# A minibinder for a winged helix-turn-helix regulator

Our target is a winged helix-turn-helix transcriptional regulator from Rhodocyclales.

Target sequence: MDKTFFALSHPTRRALLERLAGGDLTIGEAADGLGDSPSQITKHVRILESAGLVARRREGRTHRLRFNAGPIDEALGWLGRQRAFWDGRLDALADYLDGQDRRDG

Starting binder: DFEEEFPEFNAAMYAILAAALKELGGDKKAQKKFIKPFRKLIRSILESLLTQGFYAFTPEGVFSNPAFREFAKEIPDFLEKLFA

The two are predicted to dock like this:
Amino acid sequence: MDKTFFALSHPTRRALLERLAGGDLTIGEAADGLGDSPSQITKHVRILESAGLVARRREGRTHRLRFNAGPIDEALGWLGRQRAFWDGRLDALADYLDGQDRRDG
Amino acid sequence: DFEEEFPEFNAAMYAILAAALKELGGDKKAQKKFIKPFRKLIRSILESLLTQGFYAFTPEGVFSNPAFREFAKEIPDFLEKLFA
């Protein structure tokens, strides 16, 4: 999961994933118009592959990239649980303080 | 590693909350006013994971978070007490 958050923390990598969500693409197609150098794109793709967000598939002489949403779904689930955990703790604190106010009041 | 880092984050946020509540003393009205800014801070740090990764959890990442400045307005000497 830490690789997922690292992979998502760069705007170029987010743009690559958005394009791949629309269908499998070659690296060149996915990177078209992003402005990054070929070596920068290669590094970004390797980071995405390491996180499991992109799978590479050889088709004859070309390589195609595919988006895998699984790691993102896991990260979103975790974020939702952390927000719910803290909301519950802060709600309980607020309720405790309201009870103290009534006793003091 | 990831689970280890996030338990440390929760512990750090509990420490921040505890220090802030202690600084406000027994003033229950001031303590209640603190909850909303602190909730915003937590949510903003968690959202920053999507753009900054683990930097969002570092002291530099937390202190540079815009929601931290709103939170710190409620407790002027907060940083000194956090790292005392």
């Amino acid at each position: 999961m830490d690789k997922t958050f690292f992979a998502l923390s760069h705007p170029t990598r987010r743009a690559l994933l958005e394009r791949l969500a629309g269908g499998d693409l070659t690296i060149g197609e996915a990177a078209d118009g992003l402005g990054d150098s070929p070596s920068q794109i290669t590094k970004h793709v390797r980071i995405l592959e390491s996180a499991g967000l992109v799978a590479r598939r050889r088709e004859g002489r070309t390589h195609r990239l595919r988006f895998n949403a699984g790691p993102i779904d896991e990260a979103l689930g975790w974020l939702g649980r952390q927000r719910a955990f803290w909301d519950g703790r802060l709600d309980a604190l607020a309720d405790y303080l309201d009870g103290q106010d009534r006793r003091d009041g | 590693d990831f689970e280890e880092e996030f338990p440390e984050f929760n512990a750090a946020m509990y420490a921040i909350l505890a220090a802030a509540l202690k600084e406000l003393g027994g003033d229950k009205k001031a303590q209640k006013k603190f909850i909303k800014p602190f909730r915003k801070l937590i949510r903003s740090i968690l959202e920053s994971l999507l753009t900054q990764g683990f930097y969002a959890f570092t002291p530099e990442g937390v202190f540079s978070n815009p929601a931290f400045r709103e939170f710190a307005k409620e407790i002027p000497d907060f940083l000194e007490k956090l790292f005392a």

Every structure and binding effect we discuss is predicted by computation, not measured.

## 1. Candidate L17N/F38W

Each candidate modifies the template, our best design so far, initially the starting binder. In its first helix, Leu17 grazes the target's Leu90 and Leu93; in its second, Phe38 rests against target Trp86 and Leu90.

The L17N/F38W variant is predicted to be a far weaker binder, and has no reliable bound structure. A polar amide may be unwelcome beside leucines, or the larger indole may not fit.

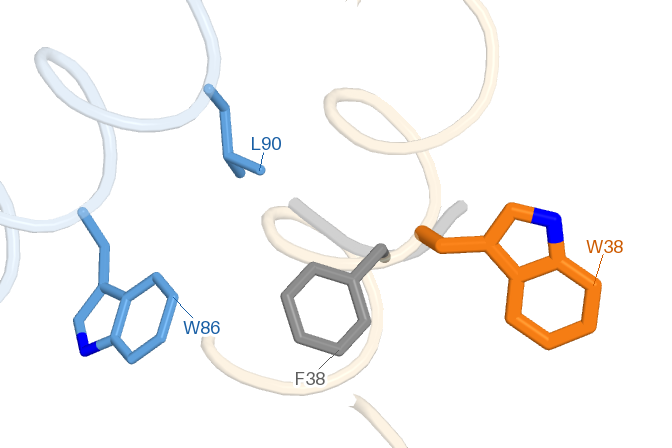
F38W, laid onto the template's pose near target Trp86 and Leu90, with the old side chain gray, the new one orange and target residues blue. In every panel, a dashed line is a polar contact in that particular model; a bond that most other predictions lack is treated as absent in the text.

## 2. Candidate I35W/L50S

Both substitutions fall in the binder's second helix, where Ile35 contacts target Leu93 and Ala94, and Leu50 contacts target Phe5 and Leu79.

This is likely a much poorer binder than the template. Its placement is uncertain, but tryptophan could crowd one hydrophobic patch while serine leaves the other uncovered.

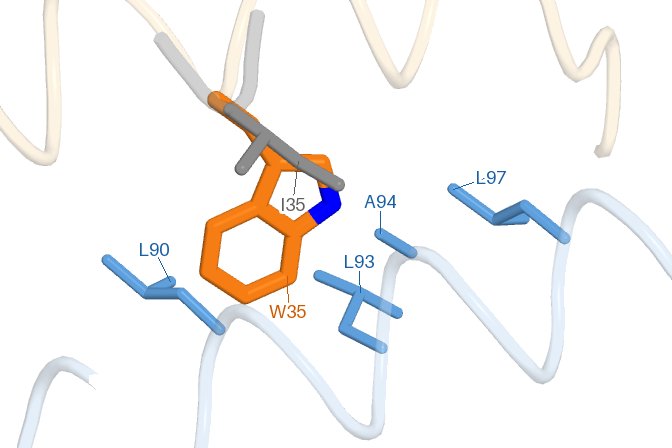
I35W, laid onto the template's pose near target Leu90, Leu93, Ala94 and Leu97.

## 3. Candidate L21V/T51A

Binder Leu21, in the first helix, brushes target Leu93. Thr51, in the second, just reaches target Ser9 and Arg14.

Following L21V/T51A, predicted binding is reduced, and no dependable pose emerges. Both side chains shrink, so perhaps even these light contacts matter.

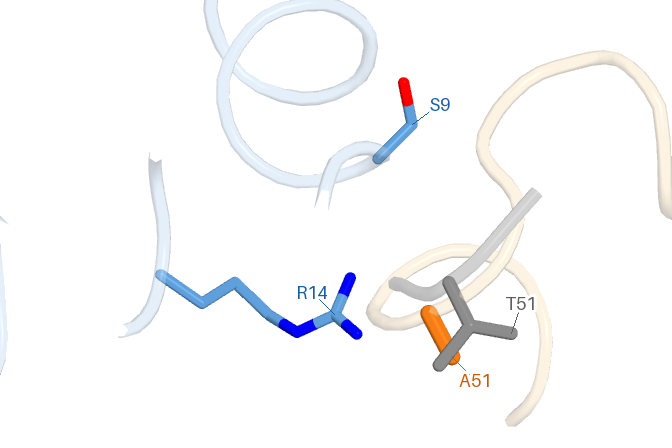
T51A, with target Ser9 and Arg14.

## 4. Candidate Q31Y/I42V

Along the binder's second helix, Gln31 skims target Leu97, and Ile42 leans on target Trp86.

So here's the deal with Q31Y/I42V: it is predicted to bind worse. Without a trustworthy pose, we cannot tell whether the added ring or the lost methyl group is responsible.

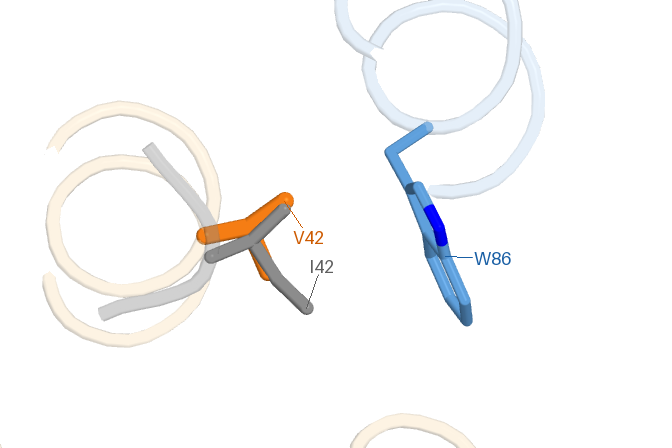
I42V, with target Trp86.

## 5. Candidate Y14F/F54L

Tyr14, in the binder's first helix, lies against target Trp86 and Arg89 and hydrogen-bonds to the arginine. Phe54, in a binder loop, touches target Asp2.

Grafting Y14F/F54L onto the template improves its predicted grip, and this becomes our new template. Phe14 gives up the hydrogen bond, keeps both neighbors and adds target Phe85, while Leu54 has no lasting target contact. A plain ring may suit this aromatic patch, though either substitution could supply the gain.

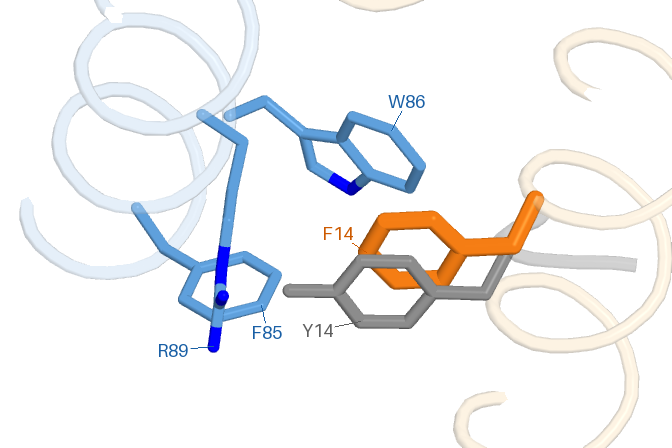
Y14F, with target Phe85, Trp86 and Arg89.

## 6. Candidate R43H/L49A

In the binder's second helix, Arg43 forms a salt bridge with target Asp87 but also presses against the like-charged Arg83. Leu49 contacts target Phe5 and Trp78.

The R43H/L49A variant is a stronger binder in the model, so we adopt it. His43 stays against Arg83 and hydrogen-bonds to both it and Asp87. Ala49 retains only Phe5, which binder Leu50 stops touching. Since packing is lost there, a plausible source of the gain is that mostly neutral histidine relieves the charge repulsion.

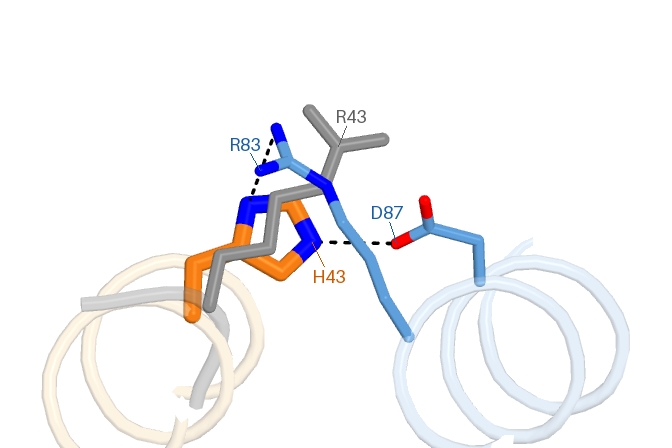
R43H, with target Arg83 and Asp87.

## 7. Candidate P7K/F34A

Neither Pro7, in the binder's first helix, nor Phe34, in its second, makes sustained contact with the target.

This is likely a better binder than the template, and we carry both substitutions forward. The new residues also stay off the target, so contacts don't explain the result. Lysine and alanine both favor helices, which might steady the binder's fold.

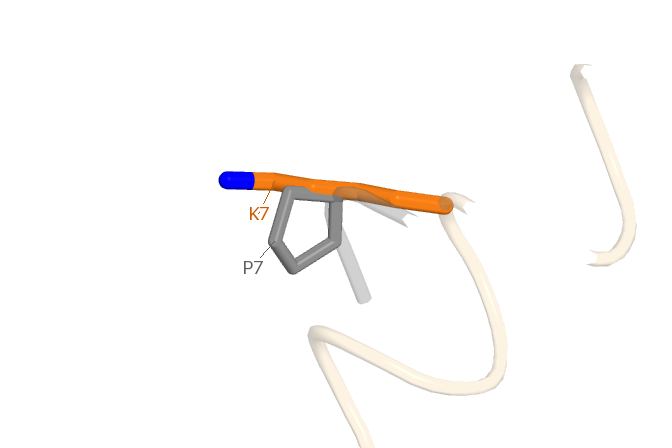
P7K, with no target residue near enough to draw.

## 8. Candidate K32Q/L50I

In the binder's second helix, Lys32 forms a salt bridge with target Asp98, and Leu50 now sits against target Leu76 and Leu79.

Following K32Q/L50I, computed binding is reduced. Gln32 touches target Ala94 and Leu97 but lacks the charge for a salt bridge, while Ile50, branched nearer the backbone, reaches only Leu76. Either loss could account for the decline.

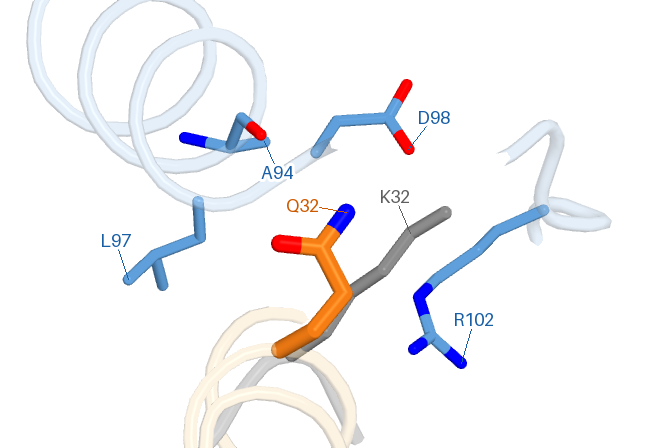
K32Q, with target Ala94, Leu97, Asp98 and Arg102.

## 9. Candidate F6V/R39D

Phe6, in the binder's first helix, covers target Trp78 and Gln82. Arg39, in the second, bridges to target Asp87 and Asp91 and lies along Leu90.

Here the prediction is that the variant binds far worse. Val6 keeps only Trp78. Asp39 still touches Leu90, but loses both salt bridges and puts negative charge beside Asp87. That reversal is the likelier culprit, and a new contact from binder Lys28 to target Gln100 does not compensate.

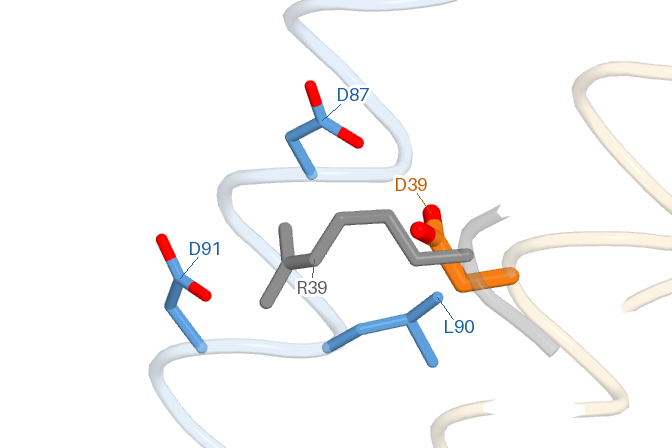
R39D, with target Asp87, Leu90 and Asp91.

## 10. Candidate R39D/L46F

Binder Arg39, with its two salt bridges, changes again, this time with Leu46, which nestles among target Leu79, Gln82 and Arg83 farther along the helix.

Grafting R39D/L46F onto the template greatly loosens its predicted grip, leaving no convincing pose. Two large losses sharing R39D point toward the charge reversal, although the phenylalanine may also be too bulky.

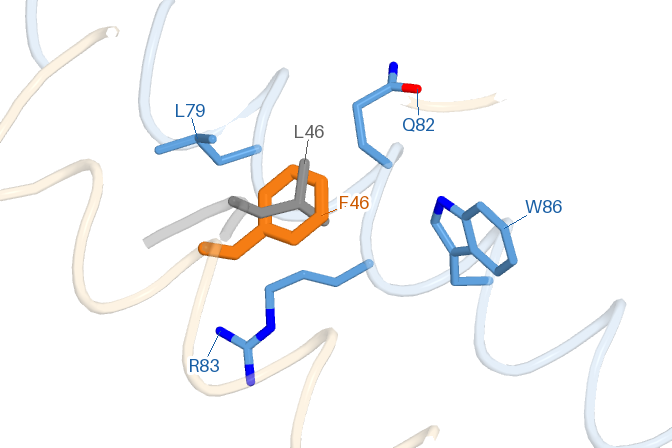
L46F, with target Leu79, Gln82, Arg83 and Trp86.

## 11. Candidate F14Y/I42V

We return to binder Phe14, which now contacts target Phe85 and Trp86, and Ile42, which also meets Trp86.

The F14Y/I42V variant is predicted to bind about as well as the template, which we keep. Tyr14 trades Phe85 for packing and a hydrogen bond with target Arg89, and Val42 still reaches Trp86. Either ring seems workable at 14. Valine's tolerance here also casts suspicion on Q31Y in candidate 4, though the backgrounds differ.

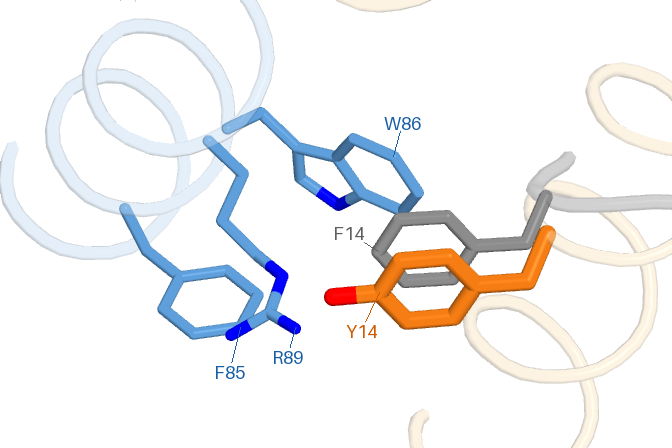
F14Y, with target Phe85, Trp86 and Arg89.

## 12. Candidate D1S/F2V

At the binder's amino terminus, Asp1 has no stable target contact, while Phe2 opens the first helix against target Asp2, Phe5 and Trp78.

This is likely a better binder, and it becomes the template. Val2 keeps all three partners and adds a backbone hydrogen bond to target Asp2, which Ser1 lightly touches. Removing a negative charge and a bulky ring may let this end settle closer.

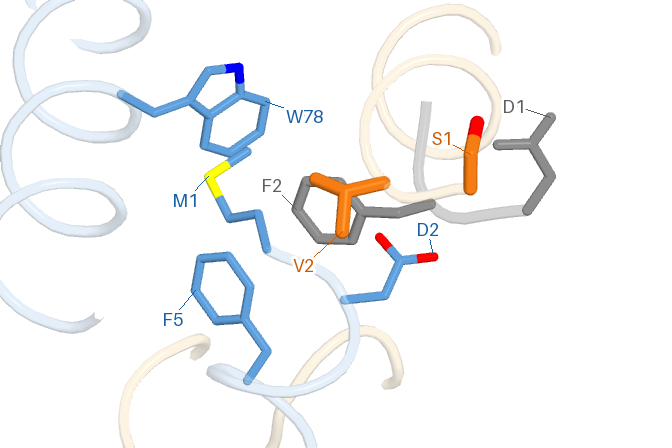
D1S and F2V, with target Met1, Asp2, Phe5 and Trp78.

## 13. Candidate K28P/Q52N

Near opposite ends of the binder's second helix, Lys28 contacts target Leu97 and Gln52 grazes target Ser9.

Following K28P/Q52N, predicted binding is essentially unaltered, and the template stays. Pro28 touches target Asp101 instead, Asn52 still grazes Ser9, and binder Leu17 gains packing against target Leu93. Proline is often tolerated at the start of a helix, which may apply here.

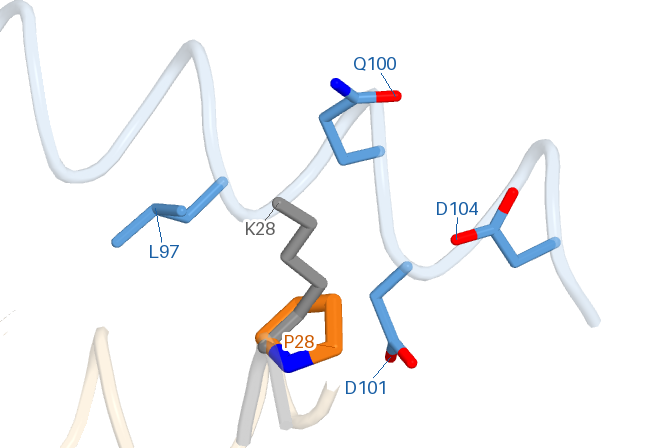
K28P, with target Leu97, Gln100, Asp101 and Asp104.

## 14. Candidate K28P/S64K

Binder Lys28 on target Leu97 is replaced again, now alongside Ser64, which sits off the interface in the third helix.

The deal with this variant is that it should bind about the same, by prediction, so we keep the template. Pro28 meets target Gln100 and Asp101, binder Lys29 also reaches Asp101, and Lys64 stays clear of the target. This edge appears to accept alternative contacts.

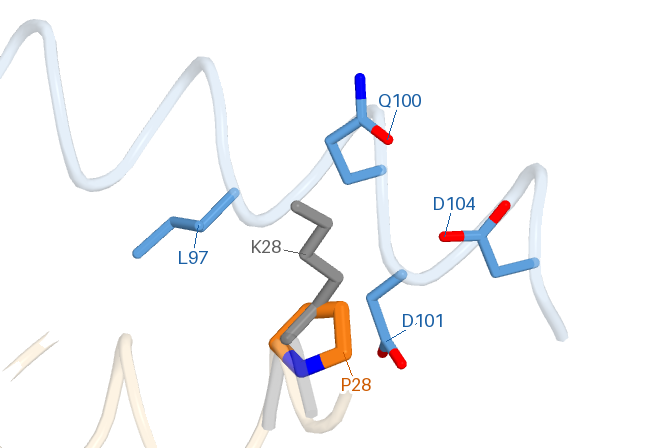
K28P, with target Leu97, Gln100, Asp101 and Asp104.

## 15. Candidate F6R/T58S

Binder Phe6 lies on target Trp78 and Gln82, whereas the loop residue Thr58 has no regular target partner.

Grafting F6R/T58S onto the template leaves its predicted grip about the same, and we don't adopt it. Arg6 preserves both contacts, Ser58 makes none, and binder Phe57 now reaches Trp78. Arginine spans a patch that valine only partly covered, so reach may matter more than aromaticity.

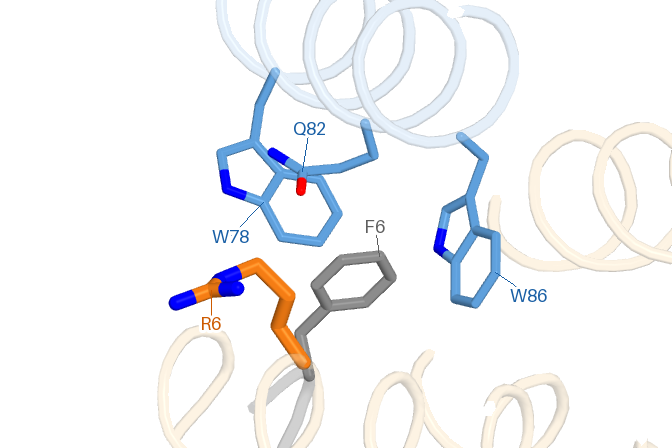
F6R, with target Trp78, Gln82 and Trp86.

## 16. Candidate L50P/T51V

Late in the binder's second helix, Leu50 contacts target Leu76 and Leu79, and Thr51 rests on target Arg14.

The L50P/T51V variant is predicted to be a far weaker binder. Pro50 keeps only Leu79, which binder Leu46 loses and Ala49 picks up. New interactions appear too: a backbone hydrogen bond from Val51 to Arg14, and a salt bridge from binder Glu47 to target Arg83. Proline probably distorts the helix and its packing, outweighing these additions.

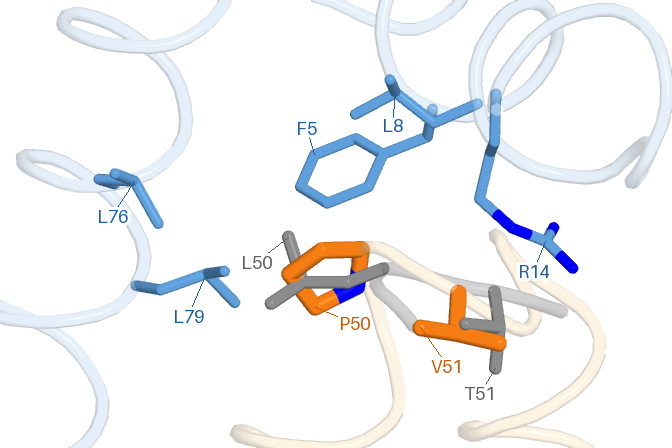
L50P and T51V, with target Phe5, Leu8, Arg14, Leu76 and Leu79.

## 17. Candidate L21R/Q31E

Binder Leu21 now sits firmly against target Leu93, and Gln31 against target Leu97.

This variant is likely on par with the template, which stands. Both new residues keep those partners. Binder Phe14 gains target Arg89 and Lys28 gains Gln100, while Lys32 loses Leu97. Arginine and glutamate presumably pack through their carbon chains, offering reach that valine lacked at 21 and less bulk than tyrosine at 31.

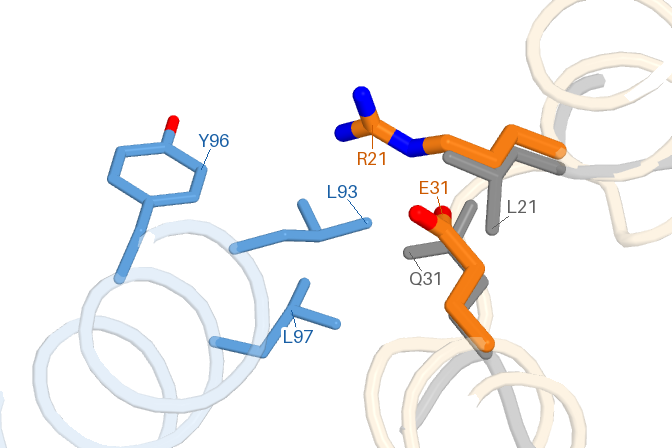
L21R and Q31E, with target Leu93, Tyr96 and Leu97.

## What this target wants

The best design is candidate 12, carrying D1S/F2V/P7K/Y14F/F34A/R43H/L49A/F54L. It is predicted to bind far better than the starting binder, with a confidently modelled interface.

Final sequence: SVEEEFKEFNAAMFAILAAALKELGGDKKAQKKAIKPFRKLIHSILESALTQGLYAFTPEGVFSNPAFREFAKEIPDFLEKLFA

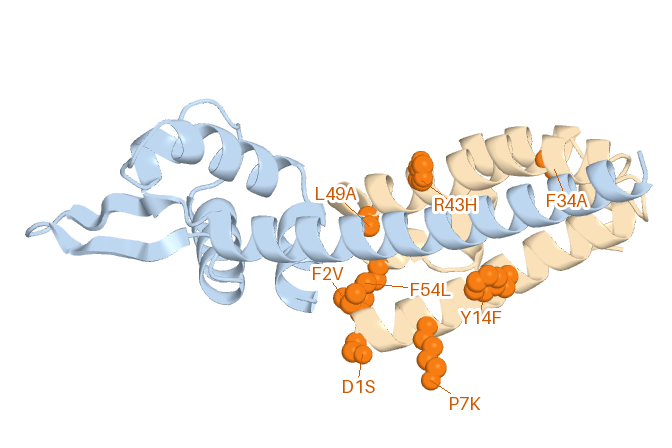
The final complex, with the target pale blue, the binder pale orange and side chains that differ from the start as orange spheres.

Because substitutions came in pairs, single-position preferences remain inferences. The predictions favor two binder helices covering the target's helical surface from Leu76 to Asp98. Target Trp86 is central, hydrogen-bonded by binder Asn10 and surrounded by Met13, an aromatic ring at 14, Phe38, and isoleucine or valine at 42. Binder Ile35, Leu46 and Leu50 extend the hydrophobic packing, while Val2 and a long or large side chain at 6 cover target Trp78.

For the polar contacts, the predictions favor positive binder residues facing target aspartates: Arg39 opposite Asp87 and Asp91, and Lys32 opposite Asp98. Histidine suits position 43, between target Arg83 and Asp87. Binder positions 21, 28 and 31 allow some variety.

They argue against negative charge at 39, against serine, isoleucine or proline at 50 and, more tentatively, against larger aromatic side chains at 31, 35, 38 and 46.